Engineer: The target is a Burkholderiales pyridoxamine 5'-phosphate oxidase Alr4036 family FMN-binding domain-containing protein.

Target sequence: MNIQPSATEADLVHRIWTELQRATVDRHHEWRSPVLATTGLDGLPQARTVVLRSADASTSQLVFFTDSRSPKAAELLAQPAATFVFWSKRLSWQLRVRAQAQVHRTGPLVESAWGRVSQSPAAGDYLASGVPGSALSSTTGVNTGEHHLALVIAQIDSIDWLELAREGHRRARLTGNTVVWLVP

Starting minibinder: QLTNMQQFMLLMEEEARRAGMSLEDFLQAFFYNIDDEDMADLFRRVAEEFGMSADDFRDLYYDLQ

In silico complex, binder last:
């Protein structure tokens, strides 16, 4: 059966993506800093906050930055399946977004992002070769021109949307162009 | 030489100690712009010393985690 979204369903999908896109430019939007859940290298769950840098409805992709040396980068390289959790008190909405994440350490997208980051005061944090207290001998062989900015591009598999309301909660799962209404 | 994040974290550790707060609680207050006149001088010092706002440091902090 070919399923096309109703006008109400199309409005919901549009509103979700509008709010995600707003979060990439409004630094105080509640969805700018979602929780990212990954599988740890020991097979156990891991989670931390990330910063949403891009949301593209046409490709169903989300992008965030990380340091290529971070635990989350290693975890995603080993197991690309991940979940984002977004919450907005203003909307009374939760999104649980299942995605496959690709870590990009090199290439044109990374170099374009680095072109912008390298001209900011944050550049040095992506260039650092050692941590405080590490041996100087372990840090002296590292080229200060090498940066560690990585882009994580997350291809969305599905969005579980939940709206809390006194009149009745609503819940739906978005998969591609399909909206399936769920028990809240 | 310490990075901006490392220097920033040392400053936050000292300020949390002075406020009698854990580092985690103090960072949450600083990052989420609790409109507190007591923190206004710290916001200004950070912007002047690092060229980075509290919002900039918050985003960088999460990028590096």
């Amino acid at each position: 059966m070919n399923i096309q979204p109703s006008a109400t369903e199309a409005d919901l999908v549009h509103r979700i993506w509008t709010e995600l896109q707003r979060a990439t430019v409004d630094r105080h939007h509640e969805w700018r800093s979602p929780v990212l859940a990954t599988t740890g290298l020991d097979g156990l769950p891991q989670a931390r906050t990330v910063v949403l840098r891009s949301a593209d409805a046409s490709t169903s992709q989300l992008v965030f930055f990380t340091d290529s040396r971070s635990p989350k980068a290693a975890e995603l390289l080993a197991q690309p399946a991940a979940t984002f959790v977004f919450w907005s008190k203003r909307l009374s909405w939760q999104l649980r977004v299942r995605a496959q994440a690709q870590v990009h350490r090199t290439g044109p997208l990374v170099e374009s992002a680095w072109g912008r980051v390298s001209q900011s005061p944050a550049a040095g944090d992506y260039l650092a070769s050692g941590v405080p207290g590490s041996a100087l001998s372990s840090t002296t062989g590292v080229n200060t021109g090498e940066h560690h900015l990585a882009l994580v591009i997350a291809q969305i598999d599905s969005i579980d949307w939940l709206e809390l309301a006194r009149e009745g909660h609503r819940r739906a799962r978005l998969t591609g162009n399909t909206v399936v209404w769920l028990v809240p | 030489q310490l990075t901006n994040m490392q220097q920033f974290m040392l400053l936050m550790e000292e300020e949390a100690r002075r406020a009698g707060m854990s580092l985690e609680d103090f960072l949450q207050a600083f990052f989420y712009n609790i409109d507190d006149e007591d923190m206004a001088d710290l916001f200004r010092r950070v912007a002047e010393e690092f060229g980075m706002s509290a919002d900039d440091f918050r985003d960088l902090y999460y990028d590096l985690q």

Analyst: All structures and binding effects here are computed predictions, not experimental measurements.

Engineer: The first binder mutations are T3S and D56I. Loop residue T3 hydrogen-bonds to target D125, and D56 in helix 4 forms a salt bridge with target R27. Does this mutant bind less well than the starting design?

Analyst: Yes, far less well in the prediction, with no reliable bound pose. Isoleucine cannot pair with arginine's charge, which may contribute.

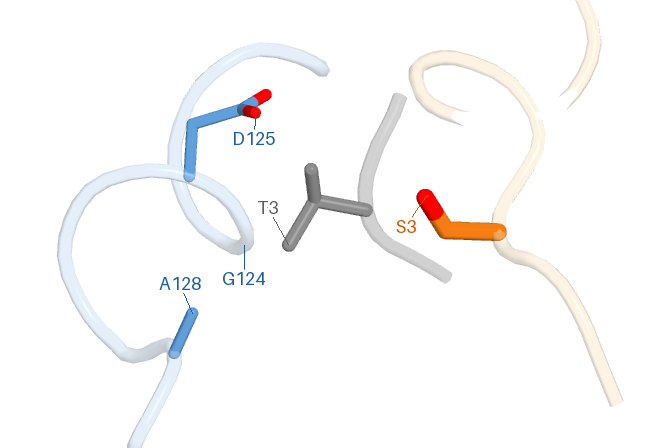
T3S overlaid on the starting pose near target G124, D125 and A128, with the old side chain gray, the new orange and target residues blue. These views use one predicted model apiece and draw its polar contacts as dashes; the discussion ignores those that don't recur across predictions.

Engineer: Q6 in helix 1 grazes the target. In helix 4, D59 pairs with target R27 and R32, and D63 with target R53. Do Q6D, D59A and D63Y strengthen or weaken binding?

Analyst: They are predicted to weaken it greatly. The pose is uncertain, but removing two acids facing arginines probably hurts.

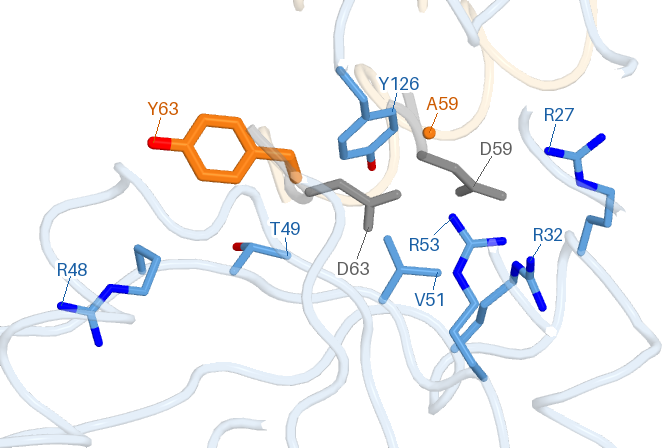
D63Y and D59A overlaid on the starting pose, near target R27, R32 and R53.

Engineer: Y62, also in helix 4, rests against target T49 and V51. Does Y62T with D63Y make a better binder?

Analyst: No, a much poorer one is predicted, without a dependable pose. Threonine may cover that patch less fully, and D63's charge is gone again.

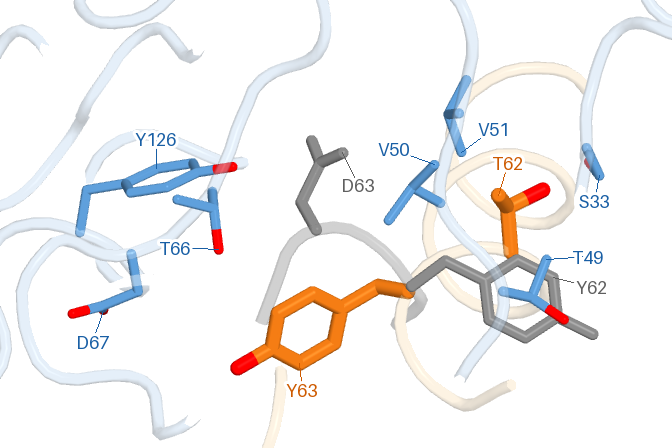
D63Y and Y62T overlaid on the starting pose, near target T49, V51 and Y126.

Engineer: L60 in helix 4 lies against target A122, D125 and Y126. What would you expect from D59E, L60F and Y62E?

Analyst: Much weaker binding, with no clear placement. Phenylalanine might crowd its site, or a charge at 62 might suit target V51 poorly.

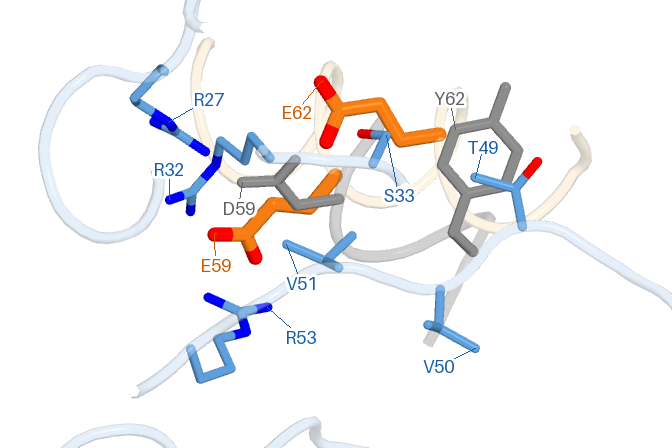
Y62E and D59E overlaid on the starting pose, near target R32, T49 and V51.

Engineer: Next are N4H, M5K and S53T. In helix 1, N4 hydrogen-bonds to target P121's backbone, and M5's backbone to target D125. Loop residue S53 skims target R27. Does this mutant bind less well?

Analyst: Yes, predicted binding is weaker. Those contacts survive and H4 adds others, but binder D63 loses its backbone hydrogen bond with target D67, possibly outweighing them.

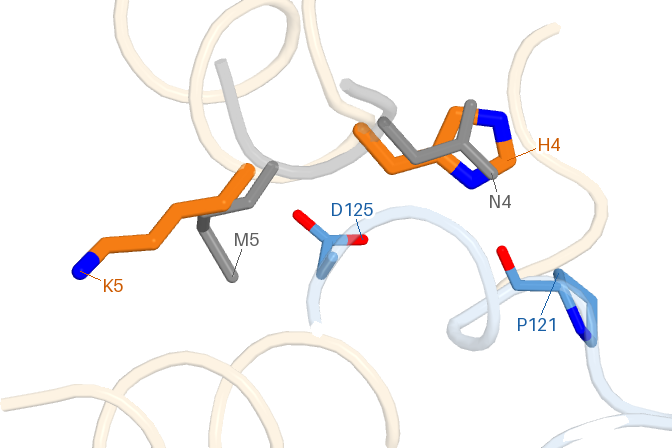
N4H and M5K beside target P121 and D125.

Engineer: D55 in helix 4 hydrogen-bonds to target R27 and H28. Do D55F, D59P and Y62F strengthen or weaken binding?

Analyst: They are predicted to weaken it sharply, leaving the pose unresolved. Proline removes an acid and probably disrupts the helix.

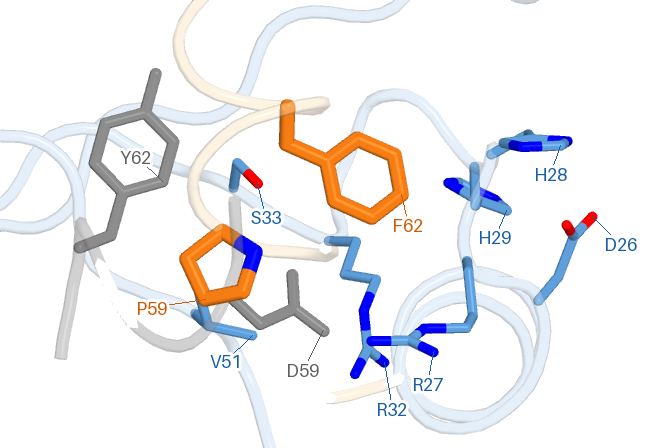
Y62F and D59P overlaid on the starting pose, near target R27, R32 and V51.

Engineer: R58 in helix 4 hydrogen-bonds to target R27's backbone, close to the positive charges of target R27 and R32. Is the D55E, R58W, L60P mutant a better binder?

Analyst: No, it is modelled as far poorer and cannot be placed reliably. A proline within the helix is again a plausible cause.

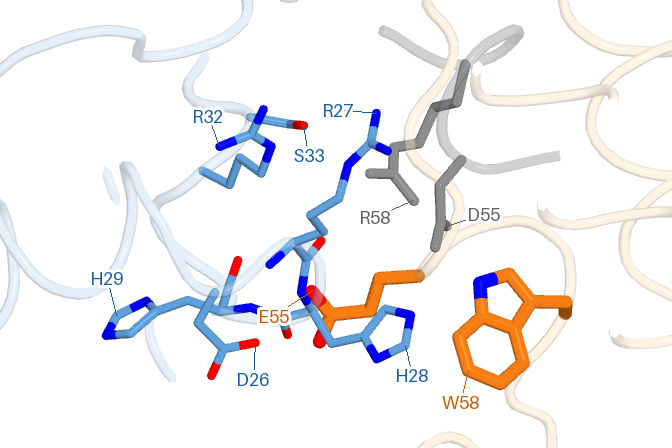
R58W and D55E overlaid on the starting pose, near target R27, H28 and R32.

Engineer: What would you expect from T3N, R58E and D63S, which replace partners of target D125, R27 and R53, respectively?

Analyst: Far weaker binding, likely, and no trustworthy pose. An acid at 58 might seem suited to the nearby arginines, but losing D63's charge could mask any benefit.

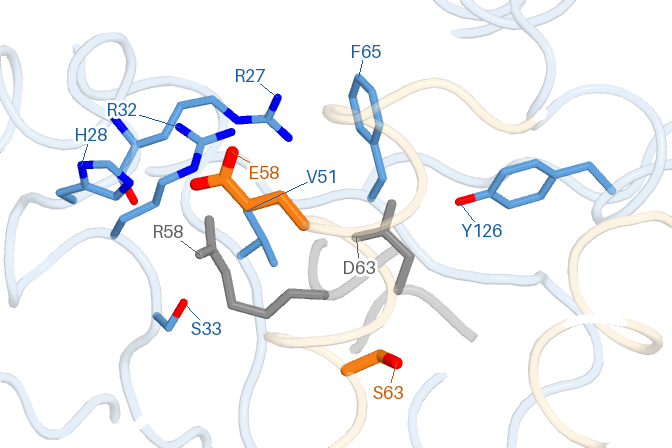
D63S and R58E overlaid on the starting pose, near target R27, F65 and Y126.

Engineer: Y32 in helix 2 just brushes target S33. Does the Y32E, R58E, Y62N mutant bind less well?

Analyst: Yes, much less well by prediction, with its placement uncertain despite keeping D63. Small, polar asparagine may pack poorly at 62. The starting design remains the current lead.

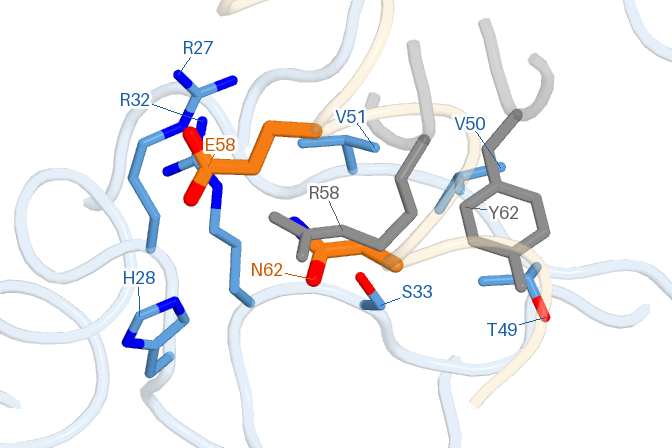
Y62N and R58E overlaid on the starting pose, near target R27, T49 and V51.

Engineer: N4V, D59E and Y62I change the residues facing target P121, the R27/R32 pair and the T49/V51 patch. Do they strengthen or weaken binding?

Analyst: They are predicted to strengthen it, so this becomes the current lead. V4 rests on target P121. The longer E59 keeps both salt bridges and also reaches target R53, while branched, nonpolar I62 adds target V50 to its contacts. Binder R58 also sits clear of the like charges. Any of these could help.

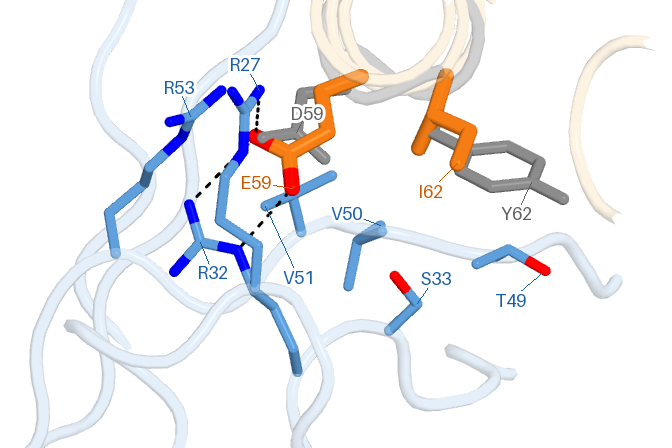
Y62I and D59E beside target R27, R32, T49, V50, V51 and R53.

Engineer: E59 now pairs with three target arginines, and L64 in helix 4 contacts target D67, D125 and Y126. Does E59D with L64F make a better binder than the current lead?

Analyst: No, a far poorer one is predicted, despite new helix 1 contacts. F64 keeps the same neighbors, but D59 falls short of target R53, and binder D63 loses its backbone bond to target D67. Either mutation could be responsible.

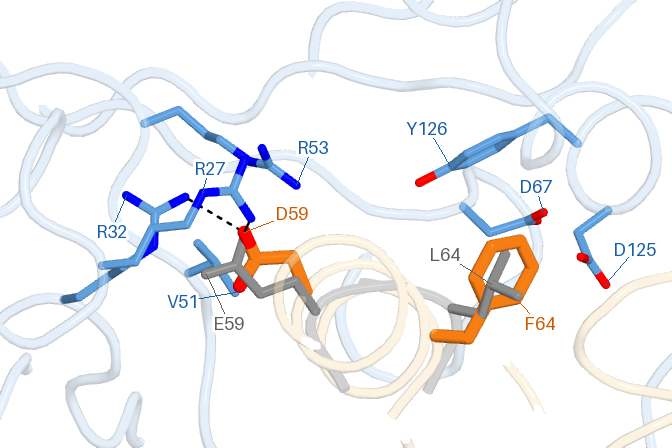
L64F and E59D beside target R53, D67, D125 and Y126.

Engineer: Q6 grazes target D125, while D63 pairs with target R53 and uses its backbone to bond with target T66, D67 and K72. What would you expect from Q6F and D63P?

Analyst: Expect much weaker binding, with no settled pose. Proline lacks both the charge and the backbone NH, so it probably undermines that network.

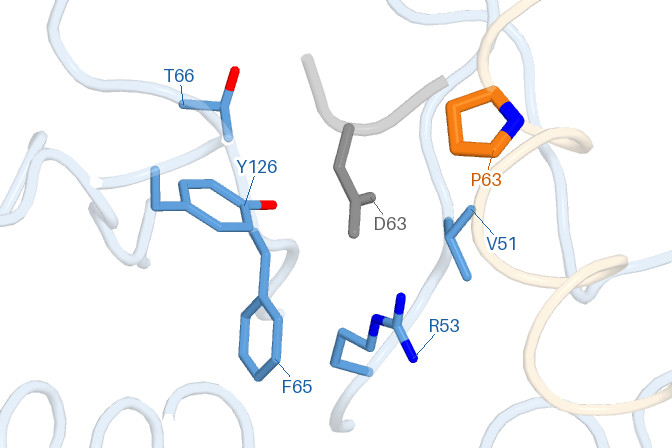
D63P overlaid on the current lead's pose, near target R53, F65 and T66.

Engineer: V4P, I62Y and L64F alter the packing against target P121, T49 to V51, and Y126. Does this mutant bind less well?

Analyst: Yes, predicted binding falls steeply and the pose is unreliable. Two aromatic rings may be too bulky here, though the proline could also matter.

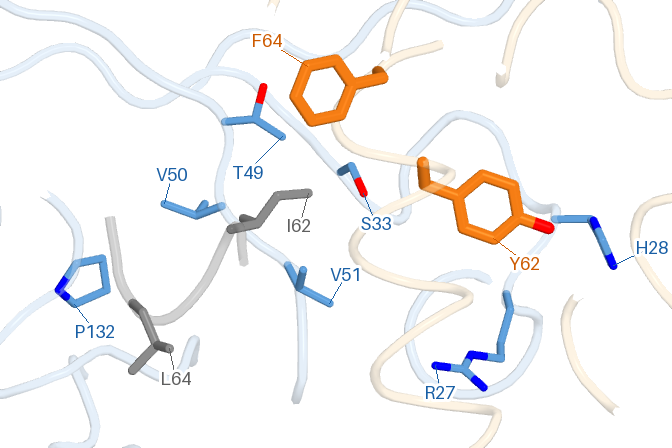
L64F and I62Y overlaid on the current lead's pose, near target T49, V51 and P132.

Engineer: M5's backbone still bonds to target D125, and D56 pairs with target R27. Do M5L and D56G strengthen or weaken binding?

Analyst: They are predicted to weaken it. L5 keeps its bond, but the salt bridge disappears, as does binder D55's backbone bond to target R27. Glycine may also loosen the helix.

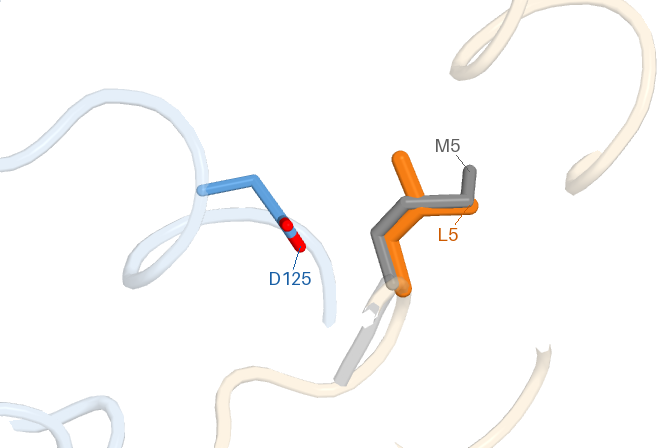
M5L beside target D125.

Engineer: Neither loop residue I34 nor F43 in helix 3 consistently touches the target. Is the I34Y, F43K mutant a better binder?

Analyst: Yes, it is predicted to be better and becomes the current lead. Y34 lies against target H28, while K43 makes no lasting contact. Binder M52 gains contact with target A122, and binder D55 and R58 regain hydrogen bonds to target H28 and R27. Tyrosine meeting histidine's ring is a plausible reason, but K43 could help indirectly.

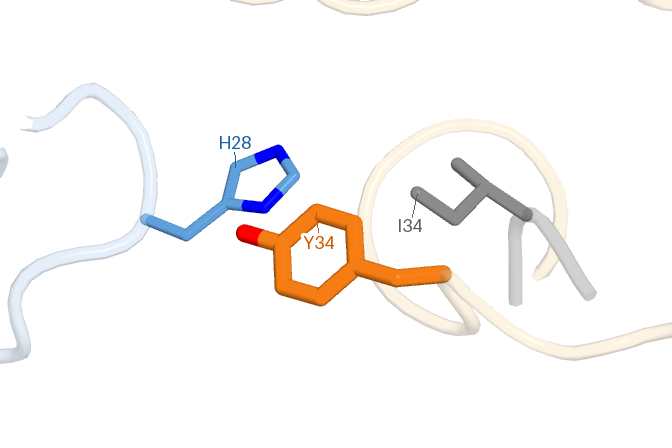
I34Y beside target H28.

Engineer: What would you expect from Y34F and R58F, replacing those partners of target H28 and R27?

Analyst: Much weaker binding, probably. F34 leaves target H28, binder D55 loses its bond there, and F58 merely skims target S33. The hydroxyl, the arginine or both may help hold this target loop.

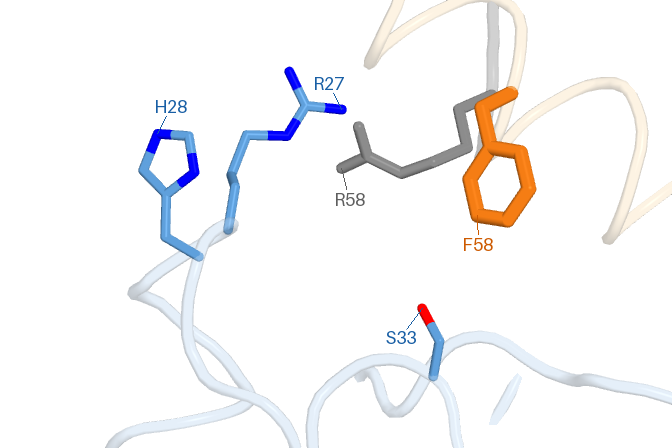
R58F beside target R27, H28 and S33.

Engineer: L11 in helix 1 has no stable target contact, R58 bonds to target R27's backbone, and L64 meets target D67, D125 and Y126. Does the L11M, R58K, L64F mutant bind less well?

Analyst: Yes, far less well as modelled. F64 adds target P132, but K58 loses hold of the target, suggesting that positive charge alone cannot replace arginine. The other mutations may share the blame.

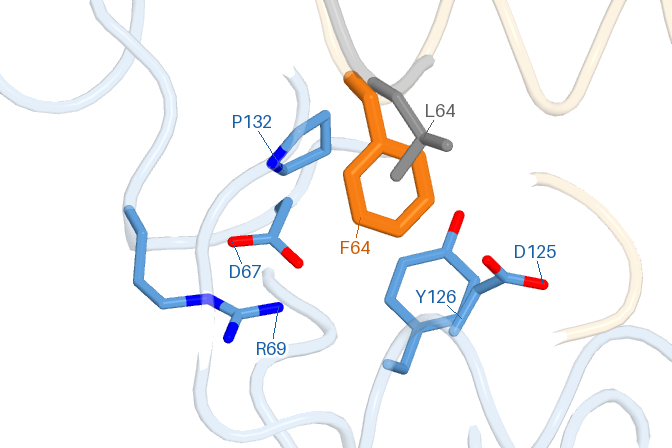
L64F beside target D67, D125, Y126 and P132.

Engineer: M5 bonds to target D125 through its backbone, and I62 covers target T49, V50 and V51. Do M5R and I62N strengthen or weaken binding?

Analyst: They are predicted to weaken it. R5 adds a salt bridge to target D125, but N62 retains only target T49, and binder D63 loses its backbone bond to target D67. Those losses probably outweigh the gain.

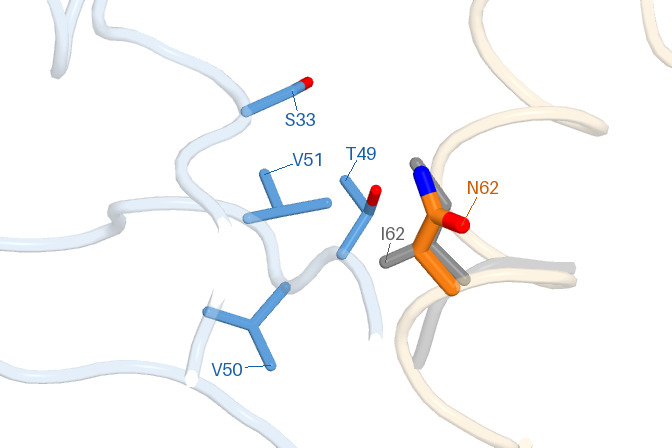
I62N beside target T49, V50 and V51.

Engineer: Which design comes out best overall?

Analyst: The one carrying N4V, I34Y, F43K, D59E and Y62I. It has a confidently modelled interface and is predicted to bind far better than the start.

Final sequence: QLTVMQQFMLLMEEEARRAGMSLEDFLQAFFYNYDDEDMADLKRRVAEEFGMSADDFRELYIDLQ

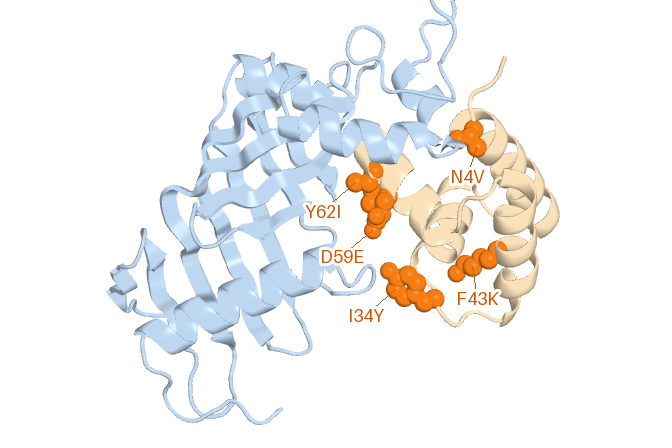
The final complex, with the target pale blue, the binder pale orange and side chains changed from the start as orange spheres.

Engineer: What does this target want from a binder?

Analyst: The predictions favor an acidic helix 4, with D56, E59 and D63 meeting the target's R27, R32 and R53 cluster. They also favor aliphatic packing: I62 on target T49 to V51, L60 and L64 around target Y126, and V4 on target P121. Binder Y34, D55 and R58 hold the target's R27/H28 loop through ring packing and hydrogen bonds, while binder T3 and M5's backbone bond to target D125.

They disfavor proline or glycine in helix 4, removing those three acids, polar residues at 62, phenylalanine at 64 and replacing R58. Every mutant combines several mutations, so each single-position preference is an inference.